The target was UPF0311 protein ASR47_100672 from Burkholderiales.

Target sequence: MIATKHLFDLTLRLGALVSLGPLAVGERRVAGIDGGILEGPQLRGQLLSGSDTQLLRADGVLEIDAAYVVRLEHGELLRIVNQGYRHGPAEVMARLASGEAVAPSEYFFRTVMRFETSAPALAWLNGAIAVAQAERQGGSVVLHAWQVL

Starting antibody Fv, with heavy (HC) and light (LC) chains each numbered sequentially: VH: DVQLQESGPSLVKPSQTLSLTCSVTGDGFTIFQWSWIRKFPGNRLEYMGFVQINGKTAYNPSLKSRISITRDTSKNQYYLDLNSVTTEDTATYYCANGQLKYWGQGTLVTVSA VL: DIVLTQSPATLSVTPGNSVSLSCRASQSIGDYFHWYQQKSHESPRLLIKYVDALESGIPSRFSGSGSGTDFTLSINSVETEDFGMYFCQQRYEVIYTFGGGTKLEIK

Modelled complex:
Amino acid sequence: MIATKHLFDLTLRLGALVSLGPLAVGERRVAGIDGGILEGPQLRGQLLSGSDTQLLRADGVLEIDAAYVVRLEHGELLRIVNQGYRHGPAEVMARLASGEAVAPSEYFFRTVMRFETSAPALAWLNGAIAVAQAERQGGSVVLHAWQVL
Amino acid sequence: DVQLQESGPSLVKPSQTLSLTCSVTGDGFTIFQWSWIRKFPGNRLEYMGFVQINGKTAYNPSLKSRISITRDTSKNQYYLDLNSVTTEDTATYYCANGQLKYWGQGTLVTVSA
Amino acid sequence: DIVLTQSPATLSVTPGNSVSLSCRASQSIGDYFHWYQQKSHESPRLLIKYVDALESGIPSRFSGSGSGTDFTLSINSVETEDFGMYFCQQRYEVIYTFGGGTKLEIK
Repeated sequence: MIATKHLFDLTLRLGALVSLGPLAVGERRVAGIDGGILEGPQLRGQLLSGSDTQLLRADGVLEIDAAYVVRLEHGELLRIVNQGYRHGPAEVMARLASGEAVAPSEYFFRTVMRFETSAPALAWLNGAIAVAQAERQGGSVVLHAWQVL
Repeated sequence: DVQLQESGPSLVKPSQTLSLTCSVTGDGFTIFQWSWIRKFPGNRLEYMGFVQINGKTAYNPSLKSRISITRDTSKNQYYLDLNSVTTEDTATYYCANGQLKYWGQGTLVTVSA
Repeated sequence: DIVLTQSPATLSVTPGNSVSLSCRASQSIGDYFHWYQQKSHESPRLLIKYVDALESGIPSRFSGSGSGTDFTLSINSVETEDFGMYFCQQRYEVIYTFGGGTKLEIK
């Protein structure tokens, strides 16, 4: 059995969504991130920058391809690479897109995270993998991250 | 840090509207959804509903058309209106964020003639 | 509605001993399940989210387990500050529900 341990929650305020329009592979769109807070048992910080280069596939799957830079409370810088999928029944996805309240149990939103930091006390993150359970909450996304042990 | 505070009357007469305000101070980036919860005598908790920053709401079906939750983002305030109250609405009312991590201190509202 | 049934209603324990609190959901809710503590004259406090993830600042003597319909809160070596009410909560649906609570009291 694969063991996990809660690593942090990351709350992101979504910014402008810019579509490049339809491509052969689907609709490429870039979501800006206007801010964020990282909170966890060992990690606490604020977002410095981030974006999500999404791909909306013809089968309705949204591919997440995001990167964030977080300044932690002691000044450490942490880069997070976050990749995964969001999908669900077409009517649920339409309600989510309209901004309607949708319970996270009604759709699939899961990602995998990798990390980069030069901070010596956090060097263990450079070899860590986390999985995240994500949910959309109005104008925000909350990512609950568990380290794979 | 984020602080939430309920305010409003402590006594409301039956058939009137119960109106409460939640005021939020501190870090504004962590609150995107505002919830109301109440605790009845006997320690039963009931989630009443929420309003999101985009204006969308959802309400507990047990409260049906009696409840309205609204917001004024310019004042950083969120409001609960509960119409046509009865003595069964006597409870301590709390506001909280969407993840129910940050809570106000609660305010006891008694519905009595 | 999803009904959460907590047992026991009251649990008496001598400080230093360990206890477990039970919560059962009327249907499967996956891991959309959370625990709260409420001490006298205080607001509810989030202890554990998603079954087993300790909230920041919560002592490691608290732990959660379970899945689907059956969930357990465990407190290893109860301390005097732990006495109070404990509530379970589901977030499987848009409108949350809470269990009826378990009162943890000194024996």

Nothing was measured in the lab: every structure and every mutation's effect came from computational prediction.

The first mutant changed LC aspartate 31 to histidine and was predicted to bind worse. The aspartate, in CDR-L1, had only grazed target Gln133, and the mutant could not be placed reliably on the target. So faint a contact did not explain the loss. The starting design remained the current lead.

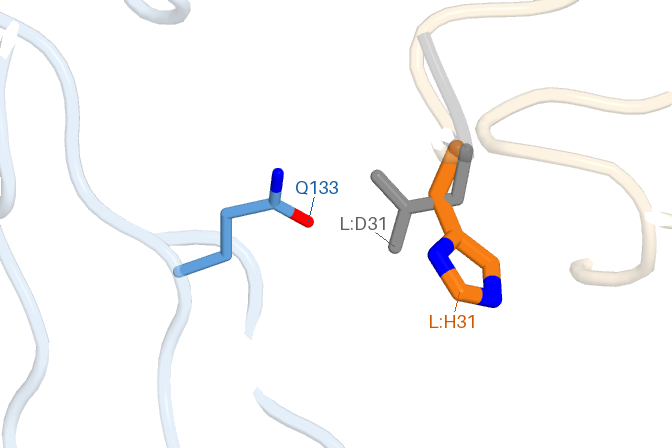
LC aspartate 31 to histidine near target Gln133, with the old side chain gray, the new one orange and target residues blue. Only one of the repeated predictions is pictured each time, with dashes for its possible hydrogen bonds; the text counts only contacts that most of the models share.

Changing LC aspartate 52 to serine weakened the modelled interaction. This CDR-L2 residue had just brushed target Trp146, yet with serine the binding geometry became uncertain, for no reason evident in the contacts. The aspartate stayed.

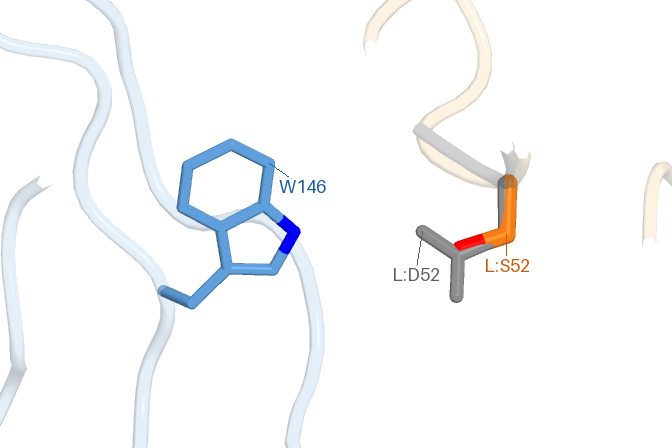
LC aspartate 52 to serine beside target Trp146.

HC glutamine 99 to leucine was predicted to be harmful. The glutamine, in CDR-H3, had hydrogen-bonded to target Gln137, and no dependable complex emerged without it. Leucine's side chain cannot form hydrogen bonds and probably suited this polar patch poorly, so it was dropped.

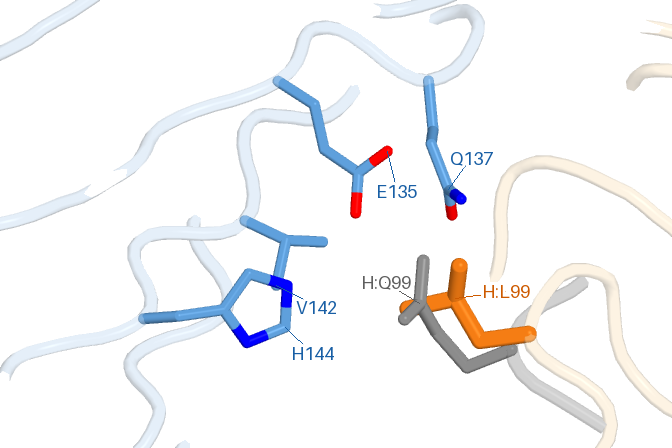
HC glutamine 99 to leucine with target Glu135, Gln137, Val142 and His144.

With LC tyrosine 32 changed to glutamate, the modelled interface deteriorated. The CDR-L1 tyrosine had rested against target Pro104 and Ser105 and hydrogen-bonded to the proline's backbone. The mutant had no convincing placement, perhaps because a flexible, charged side chain could not replace a ring lying against a helix. Tyrosine was kept.

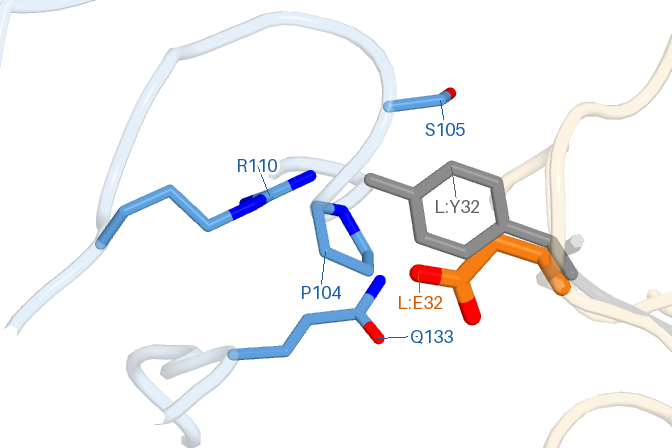
LC tyrosine 32 to glutamate with target Pro104, Ser105, Arg110 and Gln133.

The next mutant combined HC isoleucine 53 to valine, LC arginine 91 to lysine and LC tyrosine 92 to phenylalanine, and was predicted to bind far better. In CDR-L3, LC Arg91 had scarcely reached target Pro104, whereas the lysine formed a salt bridge with target Glu135. LC Phe92 preserved the tyrosine's packing and backbone hydrogen bond to target Ser105, neither of which required the hydroxyl.

In CDR-H2, HC Val53 lost a marginal contact with target Gly139, while elsewhere the backbone of HC Phe29 gained a hydrogen bond to target Arg13. The salt bridge was a plausible contributor, but no mutation was tested alone. This mutant became the current lead.

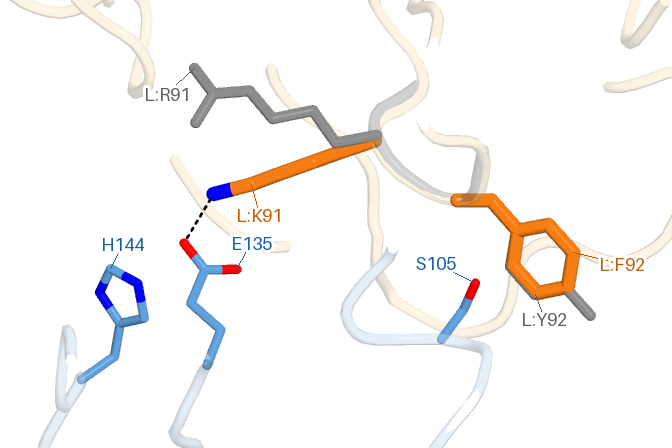
LC tyrosine 92 to phenylalanine and LC arginine 91 to lysine with target Ser105, Glu135 and His144.

Pairing HC phenylalanine 29 to methionine with LC aspartate 31 to asparagine strengthened the modelled interaction. The CDR-H1 methionine gave up the backbone bond to target Arg13 and only skimmed that area. The asparagine turned a glancing contact with target Gln133 into a hydrogen bond, perhaps because its amide can donate as well as accept. Target Glu135 also switched hydrogen-bond partners from HC Gln99 to LC Tyr50. Both mutations were carried forward, their separate effects unknown.

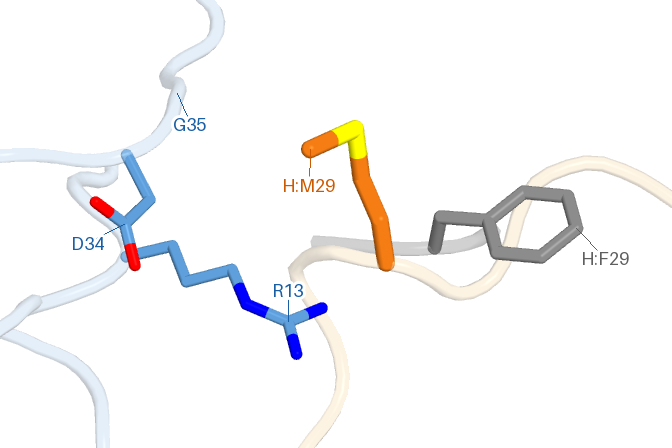
HC phenylalanine 29 to methionine near target Arg13, Asp34 and Gly35.

HC glycine 98 to glutamate, together with LC alanine 53 to isoleucine, was predicted to be very harmful. The CDR-H3 glycine had sat at the edge of target Gln137, and the CDR-L2 alanine had nestled against target His6 and Trp146. The mutant had no reliable binding mode. Either larger side chain may have crowded the interface, and neither was retained.

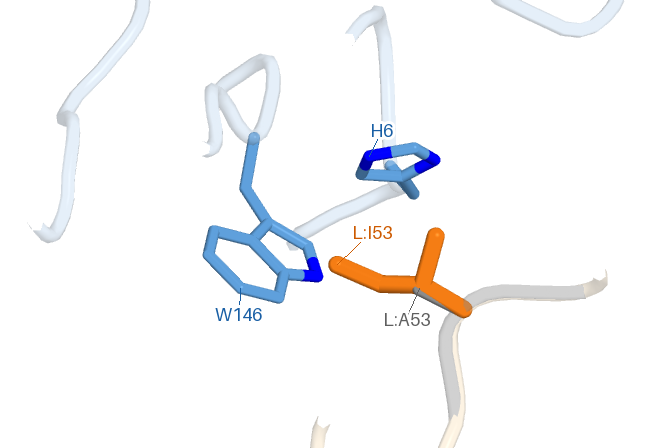
LC alanine 53 to isoleucine against target His6 and Trp146.

The modelled interface improved when HC threonine 30 was changed to aspartate. The CDR-H1 threonine had packed against target Thr11 and Ile37; the aspartate instead made a salt bridge and a backbone hydrogen bond with target Arg13. Matching the arginine's charge apparently outweighed the lost packing, which included that of HC Phe32 against target Ser140. This became the current lead.

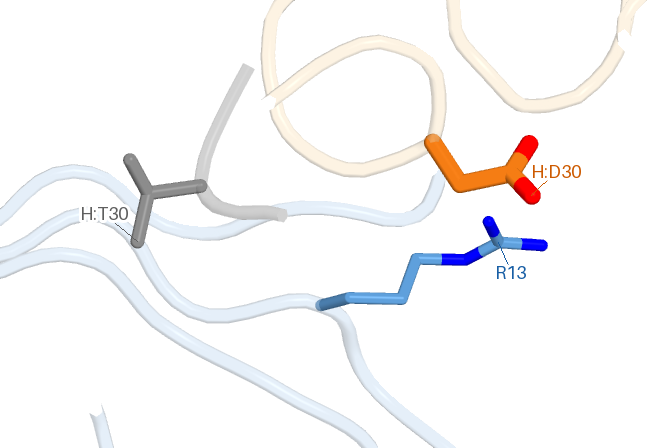
HC threonine 30 to aspartate beside target Arg13.

Next door, HC isoleucine 31 to tryptophan was predicted to bind worse. The isoleucine had lain against target Thr11, Gly36 and Ile37, its backbone hydrogen-bonded to target Ser140. Tryptophan kept all this and also reached target Leu12, Arg13 and Gly35, so lost contacts were not the explanation. The bulky ring may have fitted awkwardly on these strands, and isoleucine stayed.

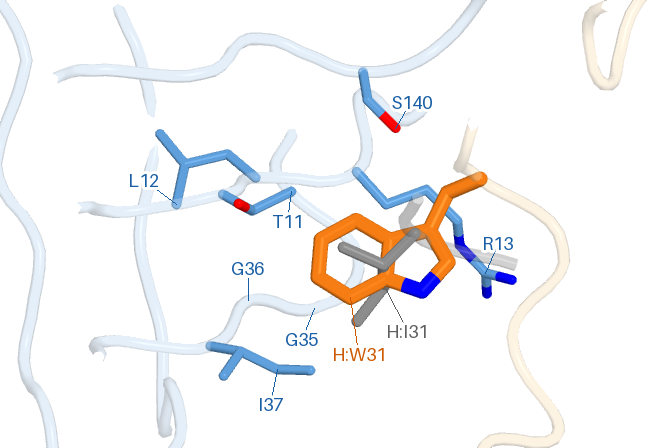
HC isoleucine 31 to tryptophan with target Thr11, Leu12, Arg13, Gly35, Gly36, Ile37 and Ser140.

A mutant carrying HC glutamine 33 to proline and HC phenylalanine 50 to leucine was predicted to bind better. Both positions lost direct contact: the CDR-H1 proline only brushed target Gln137 and Ser140, where glutamine had packed against Gln137, and the CDR-H2 leucine let go of target Ala101. However, HC Ile31 gained packing with target Gly35, and HC Val53 settled against target Ser140 and formed a backbone-to-backbone hydrogen bond with target Gly138. The pair may have let neighbouring residues seat more closely, and both joined the current lead.

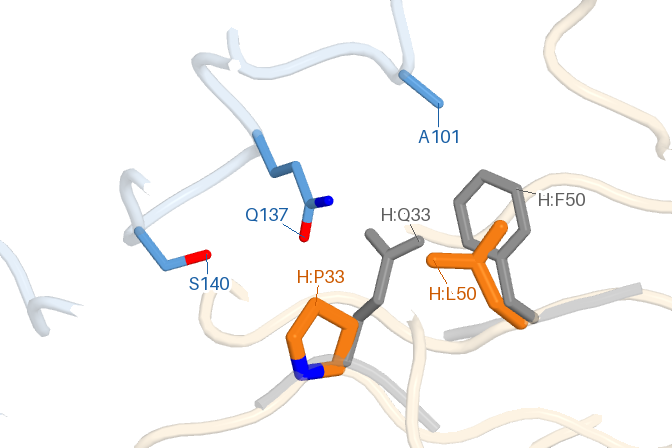
HC glutamine 33 to proline and HC phenylalanine 50 to leucine with target Ala101, Gln137 and Ser140.

The modelled interaction got weaker with HC glutamine 99 to lysine plus LC asparagine 31 to leucine. The glutamine, by then hydrogen-bonded to target Glu135 and His144, gave way to a lysine that formed salt bridges with target Asp9 and Glu39. The leucine lost the bond to target Gln133. HC Asp27 also lost its hydrogen bond to target Gln46, and HC Ile31 and HC Val53 lost some packing. The new charge pairs apparently did not compensate, though either mutation could have been responsible. Both were discarded.

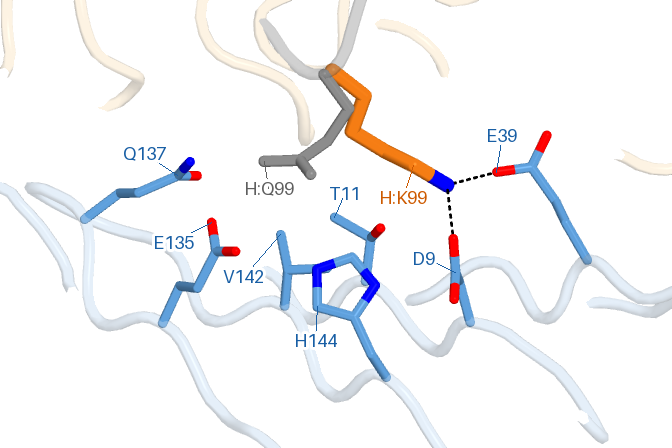
HC glutamine 99 to lysine with target Asp9, Glu39, Glu135, Gln137 and His144.

HC aspartate 27 to glutamate was predicted to be harmless, with essentially no change. The longer CDR-H1 side chain kept the hydrogen bond to target Gln46 and added packing against target Ile37. Either acid seemed to serve, and the current lead kept aspartate.

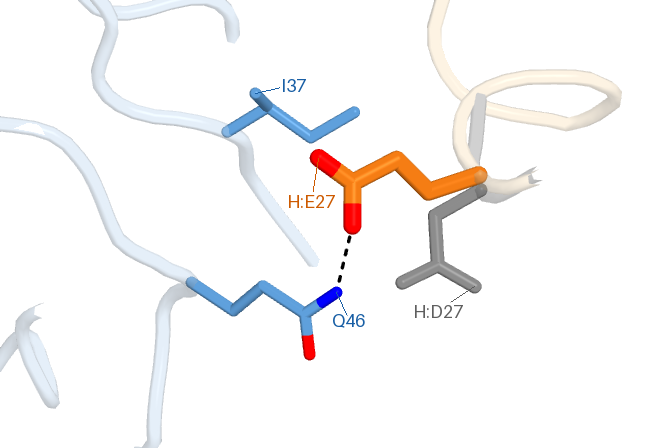
HC aspartate 27 to glutamate near target Ile37 and Gln46.

Combining HC phenylalanine 32 to histidine with HC valine 53 to proline made the modelled interface deteriorate. The more polar histidine held target Thr11 but lost target Ile37. The proline gave up valine's packing against target Arg13, Gly139 and Ser140, along with the backbone bond to target Gly138, possibly because proline is rigid and lacks a backbone NH. HC Ile31 regained its bond to target Ser140 but lost target Gly35, and HC Pro33 packed against target Gln137. Neither mutation was adopted.

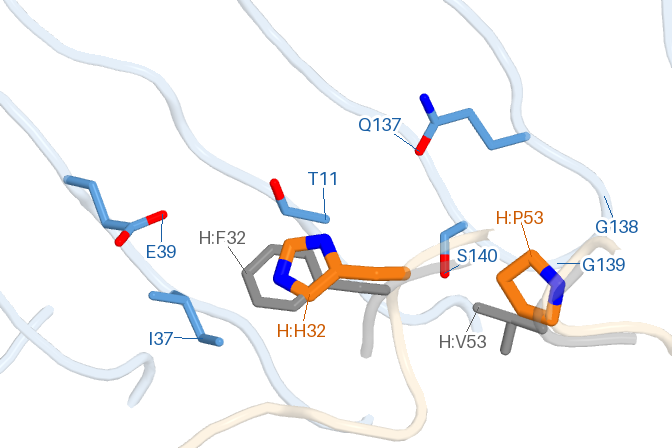
HC valine 53 to proline and HC phenylalanine 32 to histidine with target Thr11, Ile37, Gly138, Gly139 and Ser140.

HC phenylalanine 32 to leucine, made alongside LC phenylalanine 92 to tyrosine, was predicted to bind worse. Both new residues kept their predecessors' contacts, leucine with target Thr11 and Ile37 and tyrosine with target Ser105. Yet HC Ile31 slipped off target Gly35, and HC Val53 off target Arg13 and Ser140. The ring of HC Phe32 may have supported its neighbours, though its role was never isolated. The current lead stood.

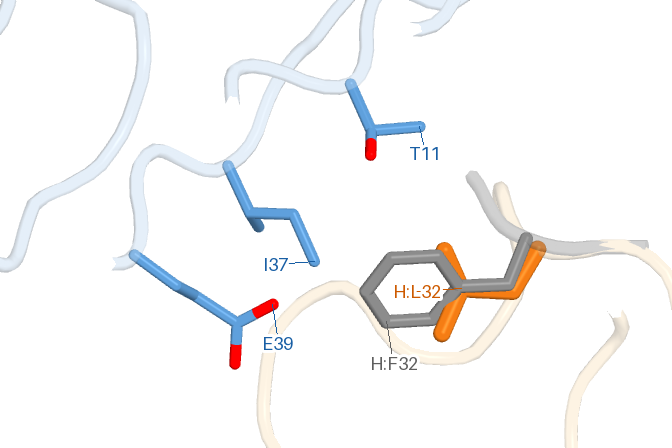
HC phenylalanine 32 to leucine with target Thr11, Ile37 and Glu39.

With LC lysine 49 to leucine, LC glutamate 93 to tryptophan and LC valine 94 to tryptophan, the modelled interaction became far weaker. The framework lysine had packed against target His6 and formed a salt bridge with target Asp9. In CDR-L3, the glutamate had grazed target Ala103, and the valine had fitted against the target loop from Ala101 to Ala103. No credible complex remained. The lost charge, the added bulk or both could have been to blame, and the mutant was rejected.

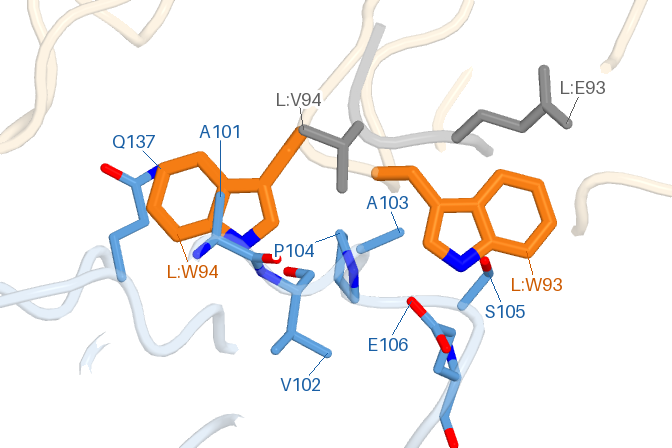
LC valine 94 to tryptophan and LC glutamate 93 to tryptophan along target Ala101 to Glu106.

The best design overall therefore carried HC Met29, Asp30, Pro33, Leu50 and Val53 with LC Asn31, Lys91 and Phe92. It had a confidently modelled interface and was predicted to bind far better than the start.

Its sequence: VH: DVQLQESGPSLVKPSQTLSLTCSVTGDGMDIFPWSWIRKFPGNRLEYMGLVQVNGKTAYNPSLKSRISITRDTSKNQYYLDLNSVTTEDTATYYCANGQLKYWGQGTLVTVSA VL: DIVLTQSPATLSVTPGNSVSLSCRASQSIGNYFHWYQQKSHESPRLLIKYVDALESGIPSRFSGSGSGTDFTLSINSVETEDFGMYFCQQKFEVIYTFGGGTKLEIK

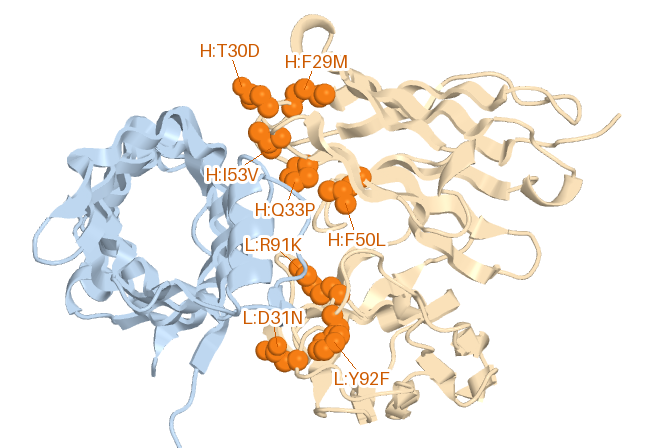
The whole final complex, with the target pale blue, the binder pale orange and side chains differing from the start as orange spheres.

The predictions favored well-placed opposite charges on this target's strands: an acid at HC 30 for target Arg13, the only gain traced to a single mutation, and lysines at LC 91, LC 49 and HC 101 for target Glu135, Asp9 and Glu39. They favored neutral hydrogen-bonding side chains around target Gln133, Glu135 and His144, supplied by LC Asn31, LC Tyr50 and HC Gln99.

The preferred packing came from HC Ile31 and HC Phe32 over target Thr11 and Ile37, and from aromatic rings at LC 32 and LC 92 against the helix bearing target Pro104 and Ser105. Compact residues suited HC 53 beside the target's Gly138 loop, LC 53 against target Trp146 and LC 94 along the target's Ala101 loop, though the evidence there came from combined mutations.

The predictions disfavored adding bulk at snug sites, replacing hydrogen-bonding amides with leucine, and giving up the rings at LC 32 or HC 32. Extra contacts or salt bridges did not guarantee a better modelled interface, and even a residue that hardly met the target, such as LC Asp52, was not always safe to change.